The target is thioredoxin from Actinomycetes, with this sequence: MSTIDVTEDTFEATVSEGTVFVDAWASWCGPCRQFAPVYEKVSEAHPDVTFAKLDTEANQGLAAALEIQAIPTLMAFRDGILVFRNAGALPEAAFADLVDQVKALDMDEVRRQIEQQQAGE

The starting binder is a nanobody, numbered sequentially along its chain: QLQLQESGPGLVKPSETLSLTCTVSGGSSSSGLNQDGWIRQPPGKGLEWIGHIFLGDIAFYEPSLENRVTISVDTSKNQFSLKLSSVTAADTAVYYCARHNFYLNLEHRGQGTLVTVSS

Here is the predicted structure of the unmutated complex.
Amino acid sequence: MSTIDVTEDTFEATVSEGTVFVDAWASWCGPCRQFAPVYEKVSEAHPDVTFAKLDTEANQGLAAALEIQAIPTLMAFRDGILVFRNAGALPEAAFADLVDQVKALDMDEVRRQIEQQQAGE
Amino acid sequence: QLQLQESGPGLVKPSETLSLTCTVSGGSSSSGLNQDGWIRQPPGKGLEWIGHIFLGDIAFYEPSLENRVTISVDTSKNQFSLKLSSVTAADTAVYYCARHNFYLNLEHRGQGTLVTVSS
């Protein structure tokens, strides 16, 4: 599956289920343009993962709500839970490794830890 | 309770490698989603991010330091480390280690250790 564009109207639904990456970018951003082919190439190896692109110029309200202060910003979600965020691009091997590790997360354990923190403070 | 403690030499000669270790204790061994990293505060300046490592092997570094810095993890000892090569007086600072977890929305920081670069 190739990359998809997300907007203010589609973002919540896109990230709410499964494994989802979001590449926040803008056309004036040199490092974003350099990362784009890496993002697309890795997406072809993982058809079971959603690779979304968020054009921050076209979606300024969403970018502000997500507190994006630098681009590119890469985010990862598992079942609607933010599990990774970093400003900056990654080399291909590192991004491929990140995708594998995010897919391998034990989400039952993650949810259990969240429940324990909320209950035990 | 989770605690982070910096250790390493407080004095480093110019051109040598600054090496610090952060020991993490008192927390559960939760899998995989911690960002472990280093920040510093040079005398009279604000905090400067150095870098962090995610999932034990995916590292991100401040671009101006990228060619001199390595962060690594030893999970068997619950430690992570900083190596900053080719130091100068500009690298004199209080160095802090930190752990951040996105889905728990928690950050823990060590007490800091002064490293002075001087001949």

All the structures and binding effects that follow are computed, not measured.

We begin with S31N, N34Y and F54V. Predicted binding is much stronger, so this design becomes the reference, the one we build on and compare against. In CDR2, Val54 keeps the target's Phe84 but gives up Leu98, which binder Leu55 takes over as the nanobody resettles. Binder Asp57 also escapes the like charge of target Asp97. Both changes may help, and binder positions 31 and 34 make little or no contact, but no single substitution can take the credit.

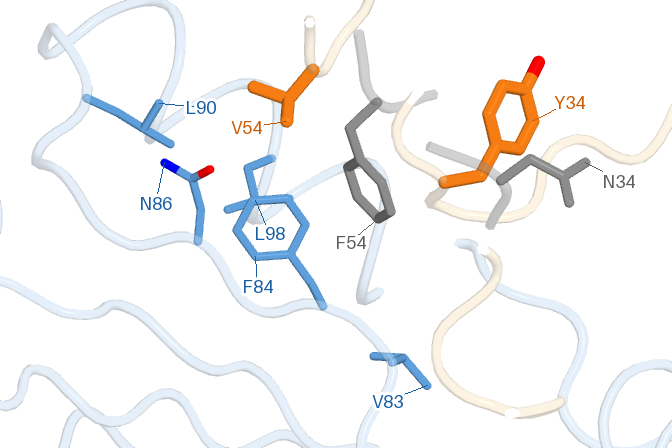
F54V and N34Y with target Phe84 and Leu98; old side chains are gray, new ones orange and target residues blue. The close-ups each come from a single predicted structure, whose polar contacts are dashed; the text follows the consensus of the predictions, so the two can differ.

Next come L55I and Y103K, and the design ranks far worse. Leu55 lay against the target's Ala94 and Leu98, and Tyr103 against its Val110, Gln113 and Ile114. The variant cannot be placed reliably, so we can only suspect that altered branching or added charge suits these largely nonpolar patches poorly.

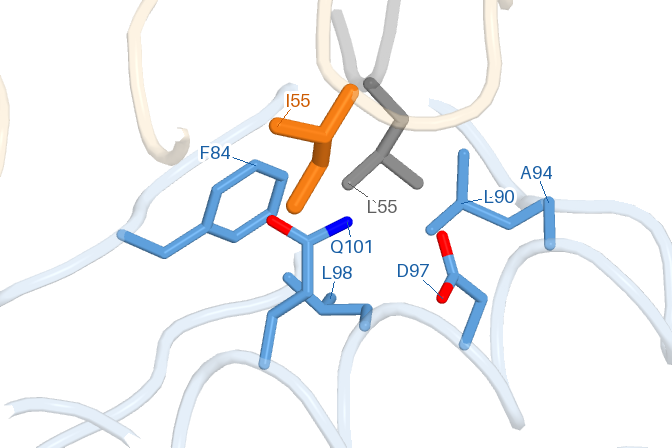
L55I, laid onto the earlier pose, with target Ala94 and Leu98.

With G32V and Y103A, the predicted effect is positive, and both substitutions enter the reference. Gly32 had no lasting contact, whereas Val32 reaches the target's Gln101 and Leu105. Ala103 gives up the tyrosine's packing and its hydrogen bond to target Gln113. Perhaps the new CDR1 contacts outweigh that loss.

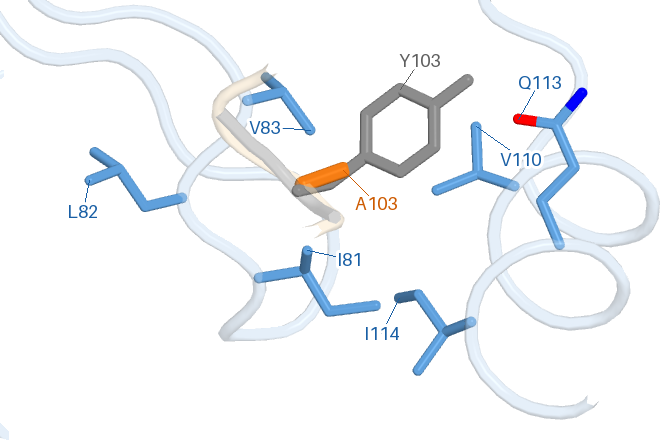
Y103A with target Val110, Gln113 and Ile114.

Now take L33M with L104K. Predicted binding is far weaker. Leu33 sat against target Val83 and Leu105, and Leu104 against target Gln113 and Ile114. With no dependable model of the new complex, a preference for leucine's shape and greasiness remains a guess.

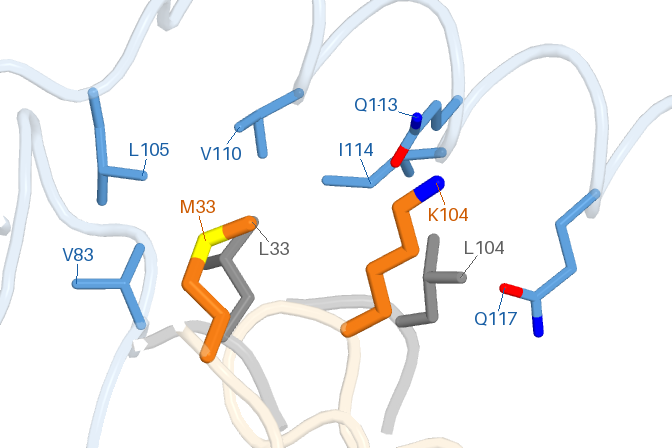
L33M and L104K, laid onto the earlier pose, with target Val83 and Ile114.

The design carrying S30T and Q35E ranks worse. Gln35 hydrogen-bonded to the backbone of target Arg85, while Glu35 only grazes target Asn86, possibly because glutamate lacks the amide's donor. Binder Thr30 stays peripheral, and binder Val32 loses its packing.

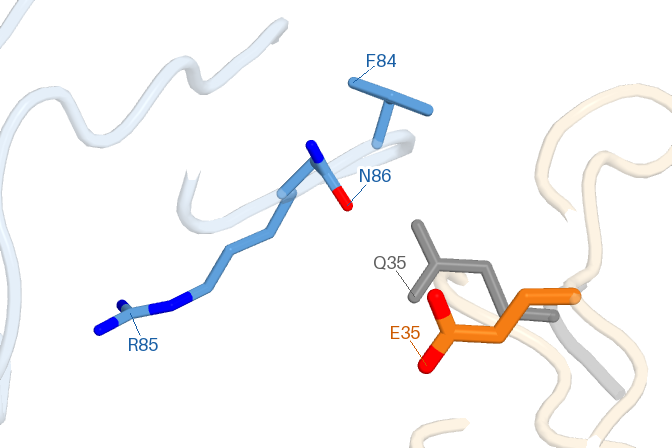
Q35E with target Arg85 and Asn86.

What about L33V and L106H? The predicted effect is strongly negative. The shorter Val33 keeps target Leu105 but no longer reaches Val83, and binder Gln35 loses its hydrogen bond. Position 106 merely brushes target Gln117 either way, which makes the CDR1 substitution the likelier cause.

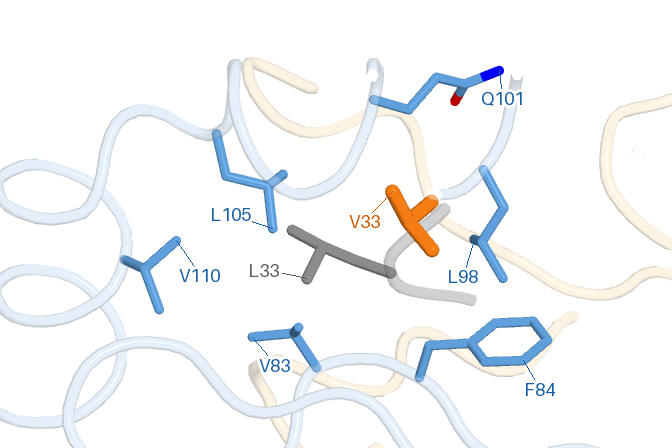
L33V with target Val83 and Leu105.

S28T and S29Q leave predicted binding about the same, so the reference stands. Position 28 stays off the target. Gln29 gains a hydrogen bond to target Gln113, but such a bond may do little more than replace one to water.

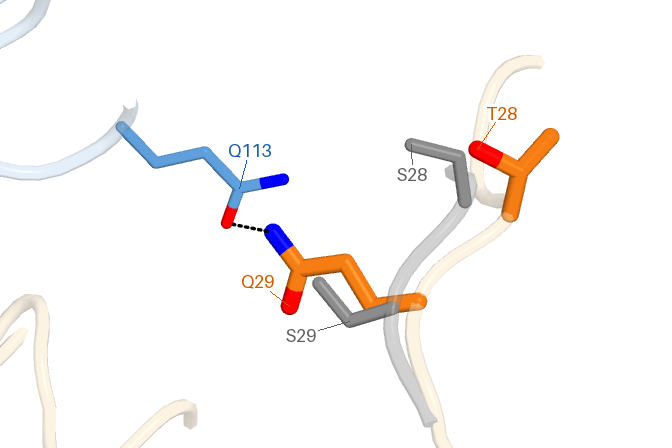
S28T and S29Q with target Gln113.

We then combine Q35Y, L55Q and L104Y, and predicted binding is much weaker. Tyr35 loses the bond to target Arg85, Gln55 leaves target Ala94 and Leu98 for Gln101, and Tyr104 keeps its packing but loses the backbone bond to target Gln117. The whole binder moves, so blame is hard to assign.

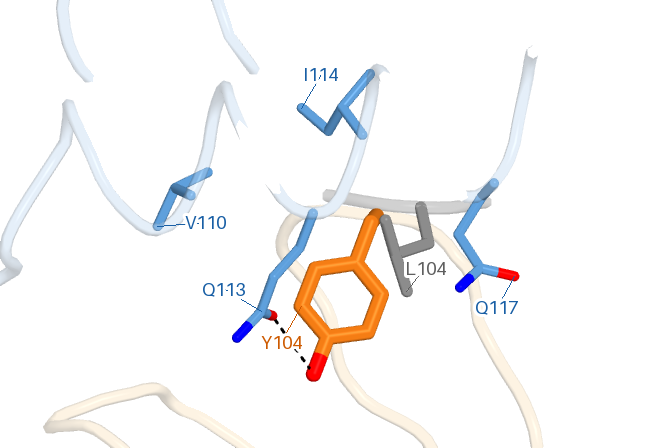
L104Y with target Gln113, Ile114 and Gln117.

Q35W, V54F and A103Y together rank far worse. Each ring finds partners on the target: Trp35 trades the Arg85 bond for Phe84 and Asn86, Phe54 regains Leu98, and Tyr103 meets Ile81, Val110 and Ile114. Yet binder Val32 and Leu55 lose contacts, suggesting that the added bulk displaces other parts of the interface.

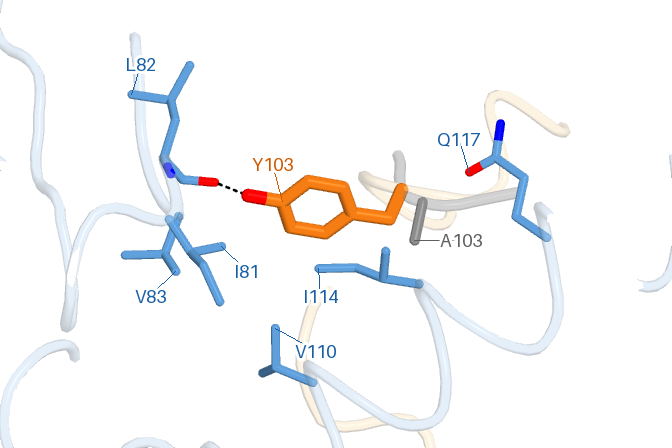
A103Y, with the old binder laid onto the new pose, beside target Ile81 and Ile114.

In CDR3, N101V and F102W make predicted binding stronger, and this design becomes the reference. Phe102 already lay along the target strand from Val83 to Arg85. Trp102 extends that to Leu82 and hydrogen-bonds to the Arg85 backbone, while binder Leu33 and Ile58 gain packing elsewhere. Any of these may contribute, and binder Val101, with no lasting contact, could help indirectly, so we cannot credit the larger ring alone.

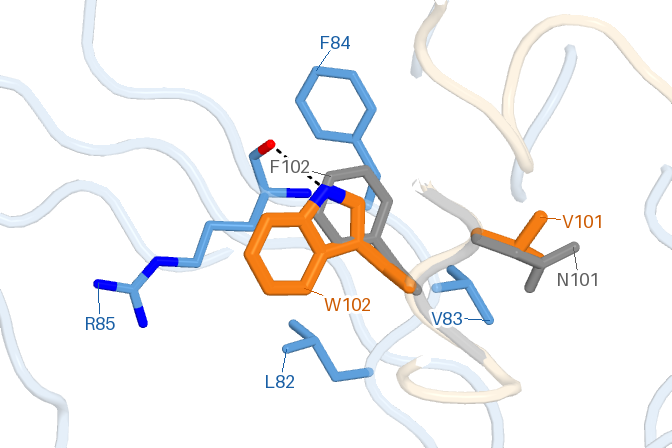
F102W and N101V with target Leu82 through Arg85.

For V32I with H52Y, the predicted effect is strongly negative. In the reference, Val32 nestles among target Phe84, Gln101 and Leu105; Ile32 sits at target Val110 instead. Tyr52 preserves histidine's hydrogen bond to target Asn86, but binder Gln35 loses its own. Either larger side chain might be unsettling CDR1.

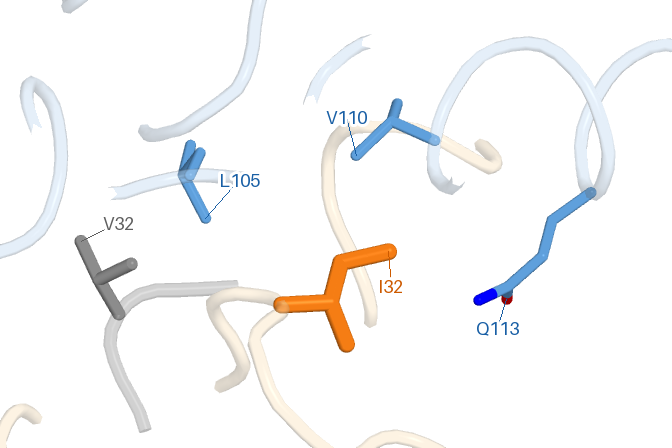
V32I, with the old binder laid onto the new pose, beside target Leu105 and Val110.

Pairing V32Q with V54L gives weaker predicted binding. The polar Gln32 abandons valine's largely nonpolar site and bonds to target Gln113, while Leu54 retains target Phe84 and Asn86. Binder Gln35 again loses its bond, and a new one from binder Asn31 to target Asp106 apparently does not compensate.

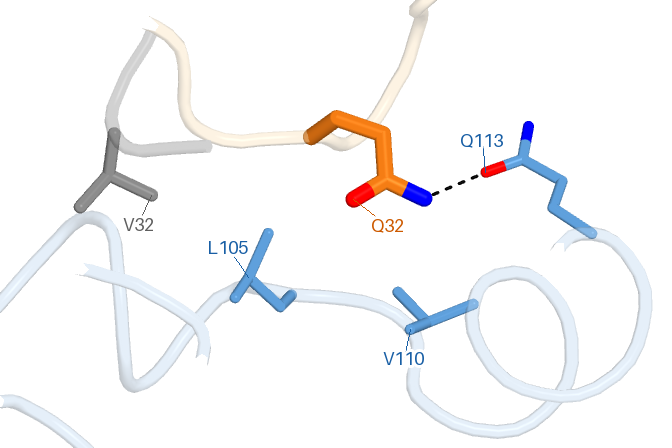
V32Q, with the old binder laid onto the new pose, beside target Leu105 and Gln113.

With V54I, I58V and W102F, the design ranks about level with the reference, which we keep. Ile54 holds the same partners, Val58 loosens from target Leu90 and Ala94, and Phe102 loses target Leu82 and the Arg85 bond. CDR1 both loses and gains contacts, and it is unclear why all this evens out.

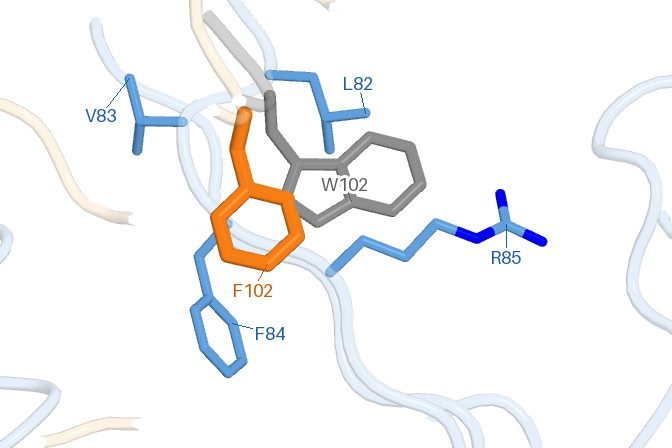
W102F with target Leu82 through Arg85.

Now consider L33I and L55F: predicted binding is far weaker. Ile33 loses target Val110, and Phe55 exchanges target Ala94 and Leu98 for Gln101. The binder reorients, bringing its Asp57 back near target Asp97, so repulsion may add to the lost packing.

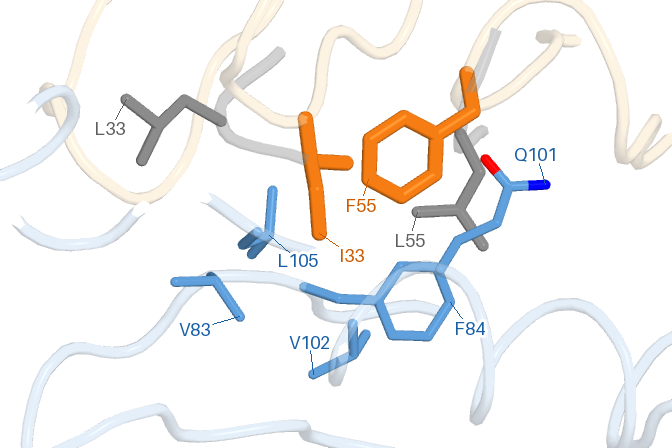
L33I and L55F, with the old binder laid onto the new pose, beside target Val83 and Gln101.

The predicted effect of L55M with W102V is roughly neutral, and neither is carried forward. Met55, flexible and nonpolar, trades target Ala94 for Asp97 but stays on Leu98. Val102 loses the Arg85 bond yet still covers target Leu82 through Phe84, so nonpolar cover of that strand may be enough.

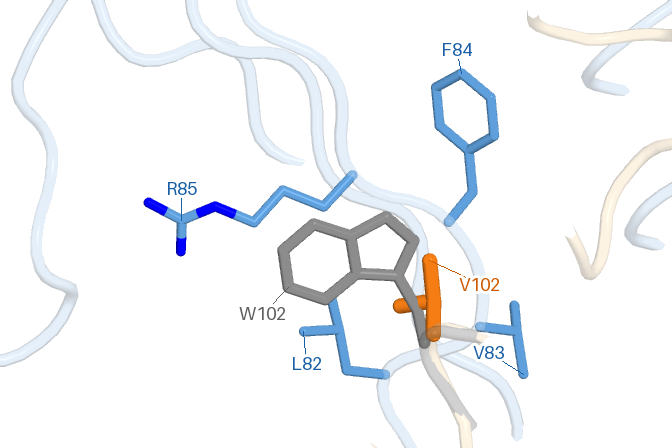
W102V with target Leu82 through Arg85.

N31S and L55G give a design that ranks worse. Position 31 remains marginal. Gly55 makes a backbone hydrogen bond to target Gln101, but has no side chain to cover target Ala94 and Leu98, a loss that probably outweighs the new bond.

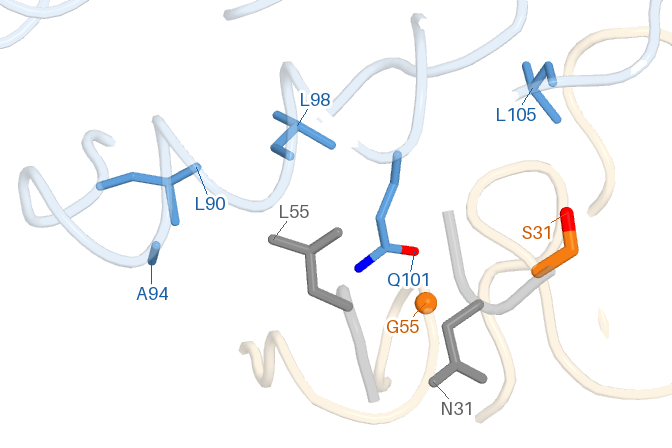
L55G and N31S with target Ala94, Leu98 and Gln101.

When L33I accompanies L55K, predicted binding is much weaker. Ile33 again lets go of target Val110, and Lys55 leaves the nonpolar patch for target Gln101. Burying a charge on that patch would presumably be costly, though we cannot separate the two substitutions.

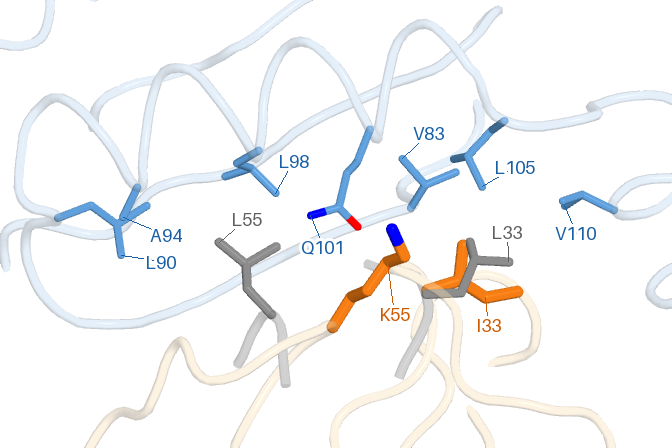
L33I and L55K with target Leu98, Gln101 and Val110.

I58V and W102F, on their own, leave predicted binding essentially unchanged, and the reference stays. Val58 keeps target Leu90 but not Ala94, and Phe102 gives up target Leu82. Binder positions 35 and 102 both lose their bonds to target Arg85, so neither bond seems indispensable.

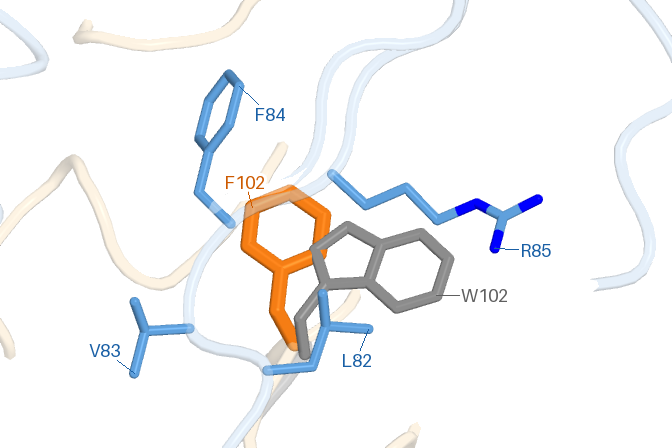
W102F with target Leu82 through Arg85.

For N31S, A103N and L106K, the predicted effect is negative. Ala103 shared a backbone-to-backbone hydrogen bond with target Leu82; Asn103 rests against target Val110 instead. Binder positions 31 and 106 remain at the fringe, while binder Val32 and Leu33 lose some of their usual partners. Either disturbance could contribute.

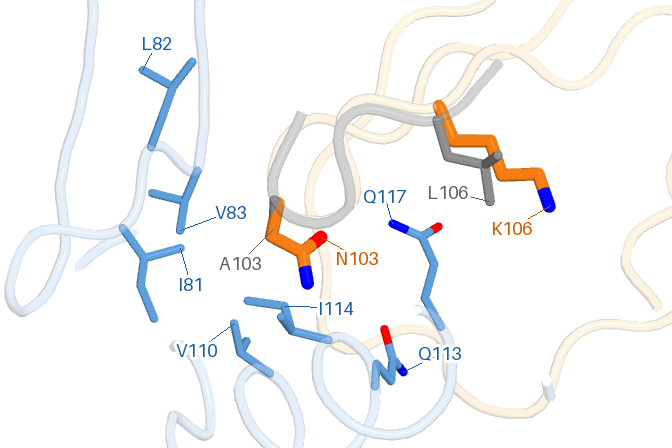
A103N and L106K with target Leu82, Val110 and Gln117.

That leaves the design that introduced N101V and F102W as the best overall. It carries S31N, G32V, N34Y, F54V, N101V, F102W and Y103A, ranks far better than the start, and has a confidently predicted interface that draws on all three CDRs.

Here is its sequence: QLQLQESGPGLVKPSETLSLTCTVSGGSSSNVLYQDGWIRQPPGKGLEWIGHIVLGDIAFYEPSLENRVTISVDTSKNQFSLKLSSVTAADTAVYYCARHVWALNLEHRGQGTLVTVSS

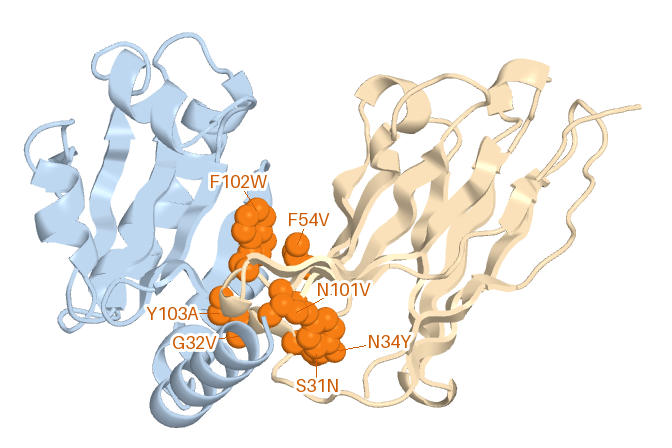
The final complex, with the target pale blue, the binder pale orange and side chains that differ from the start as orange spheres.

So what does this target want? The predictions favor nonpolar cover of its strand from Leu82 to Asn86 and of the neighboring helices. In the binder's CDR1, they favor a compact Val32 by target Leu105, Leu33 on target Val83, and a neutral Gln35 beside the strand's backbone. In CDR2, they favor valine or isoleucine at 54 against target Phe84, and leucine or methionine at 55 against target Leu98, with binder His52, Ile58 and Phe60 covering target Asn86 and Leu90. In CDR3, they favor a hydrophobic residue at 102, a small Ala103 beside the strand, and Leu104 against target Ile114.

The predictions disfavor designs that put charge at binder positions 35, 55, 103 or 104, replace Leu33, enlarge Val32, add several rings at once, or bring binder Asp57 near target Asp97. Because the substitutions come in groups, these preferences are inferences, but an extra hydrogen bond repeatedly fails to make up for lost nonpolar fit.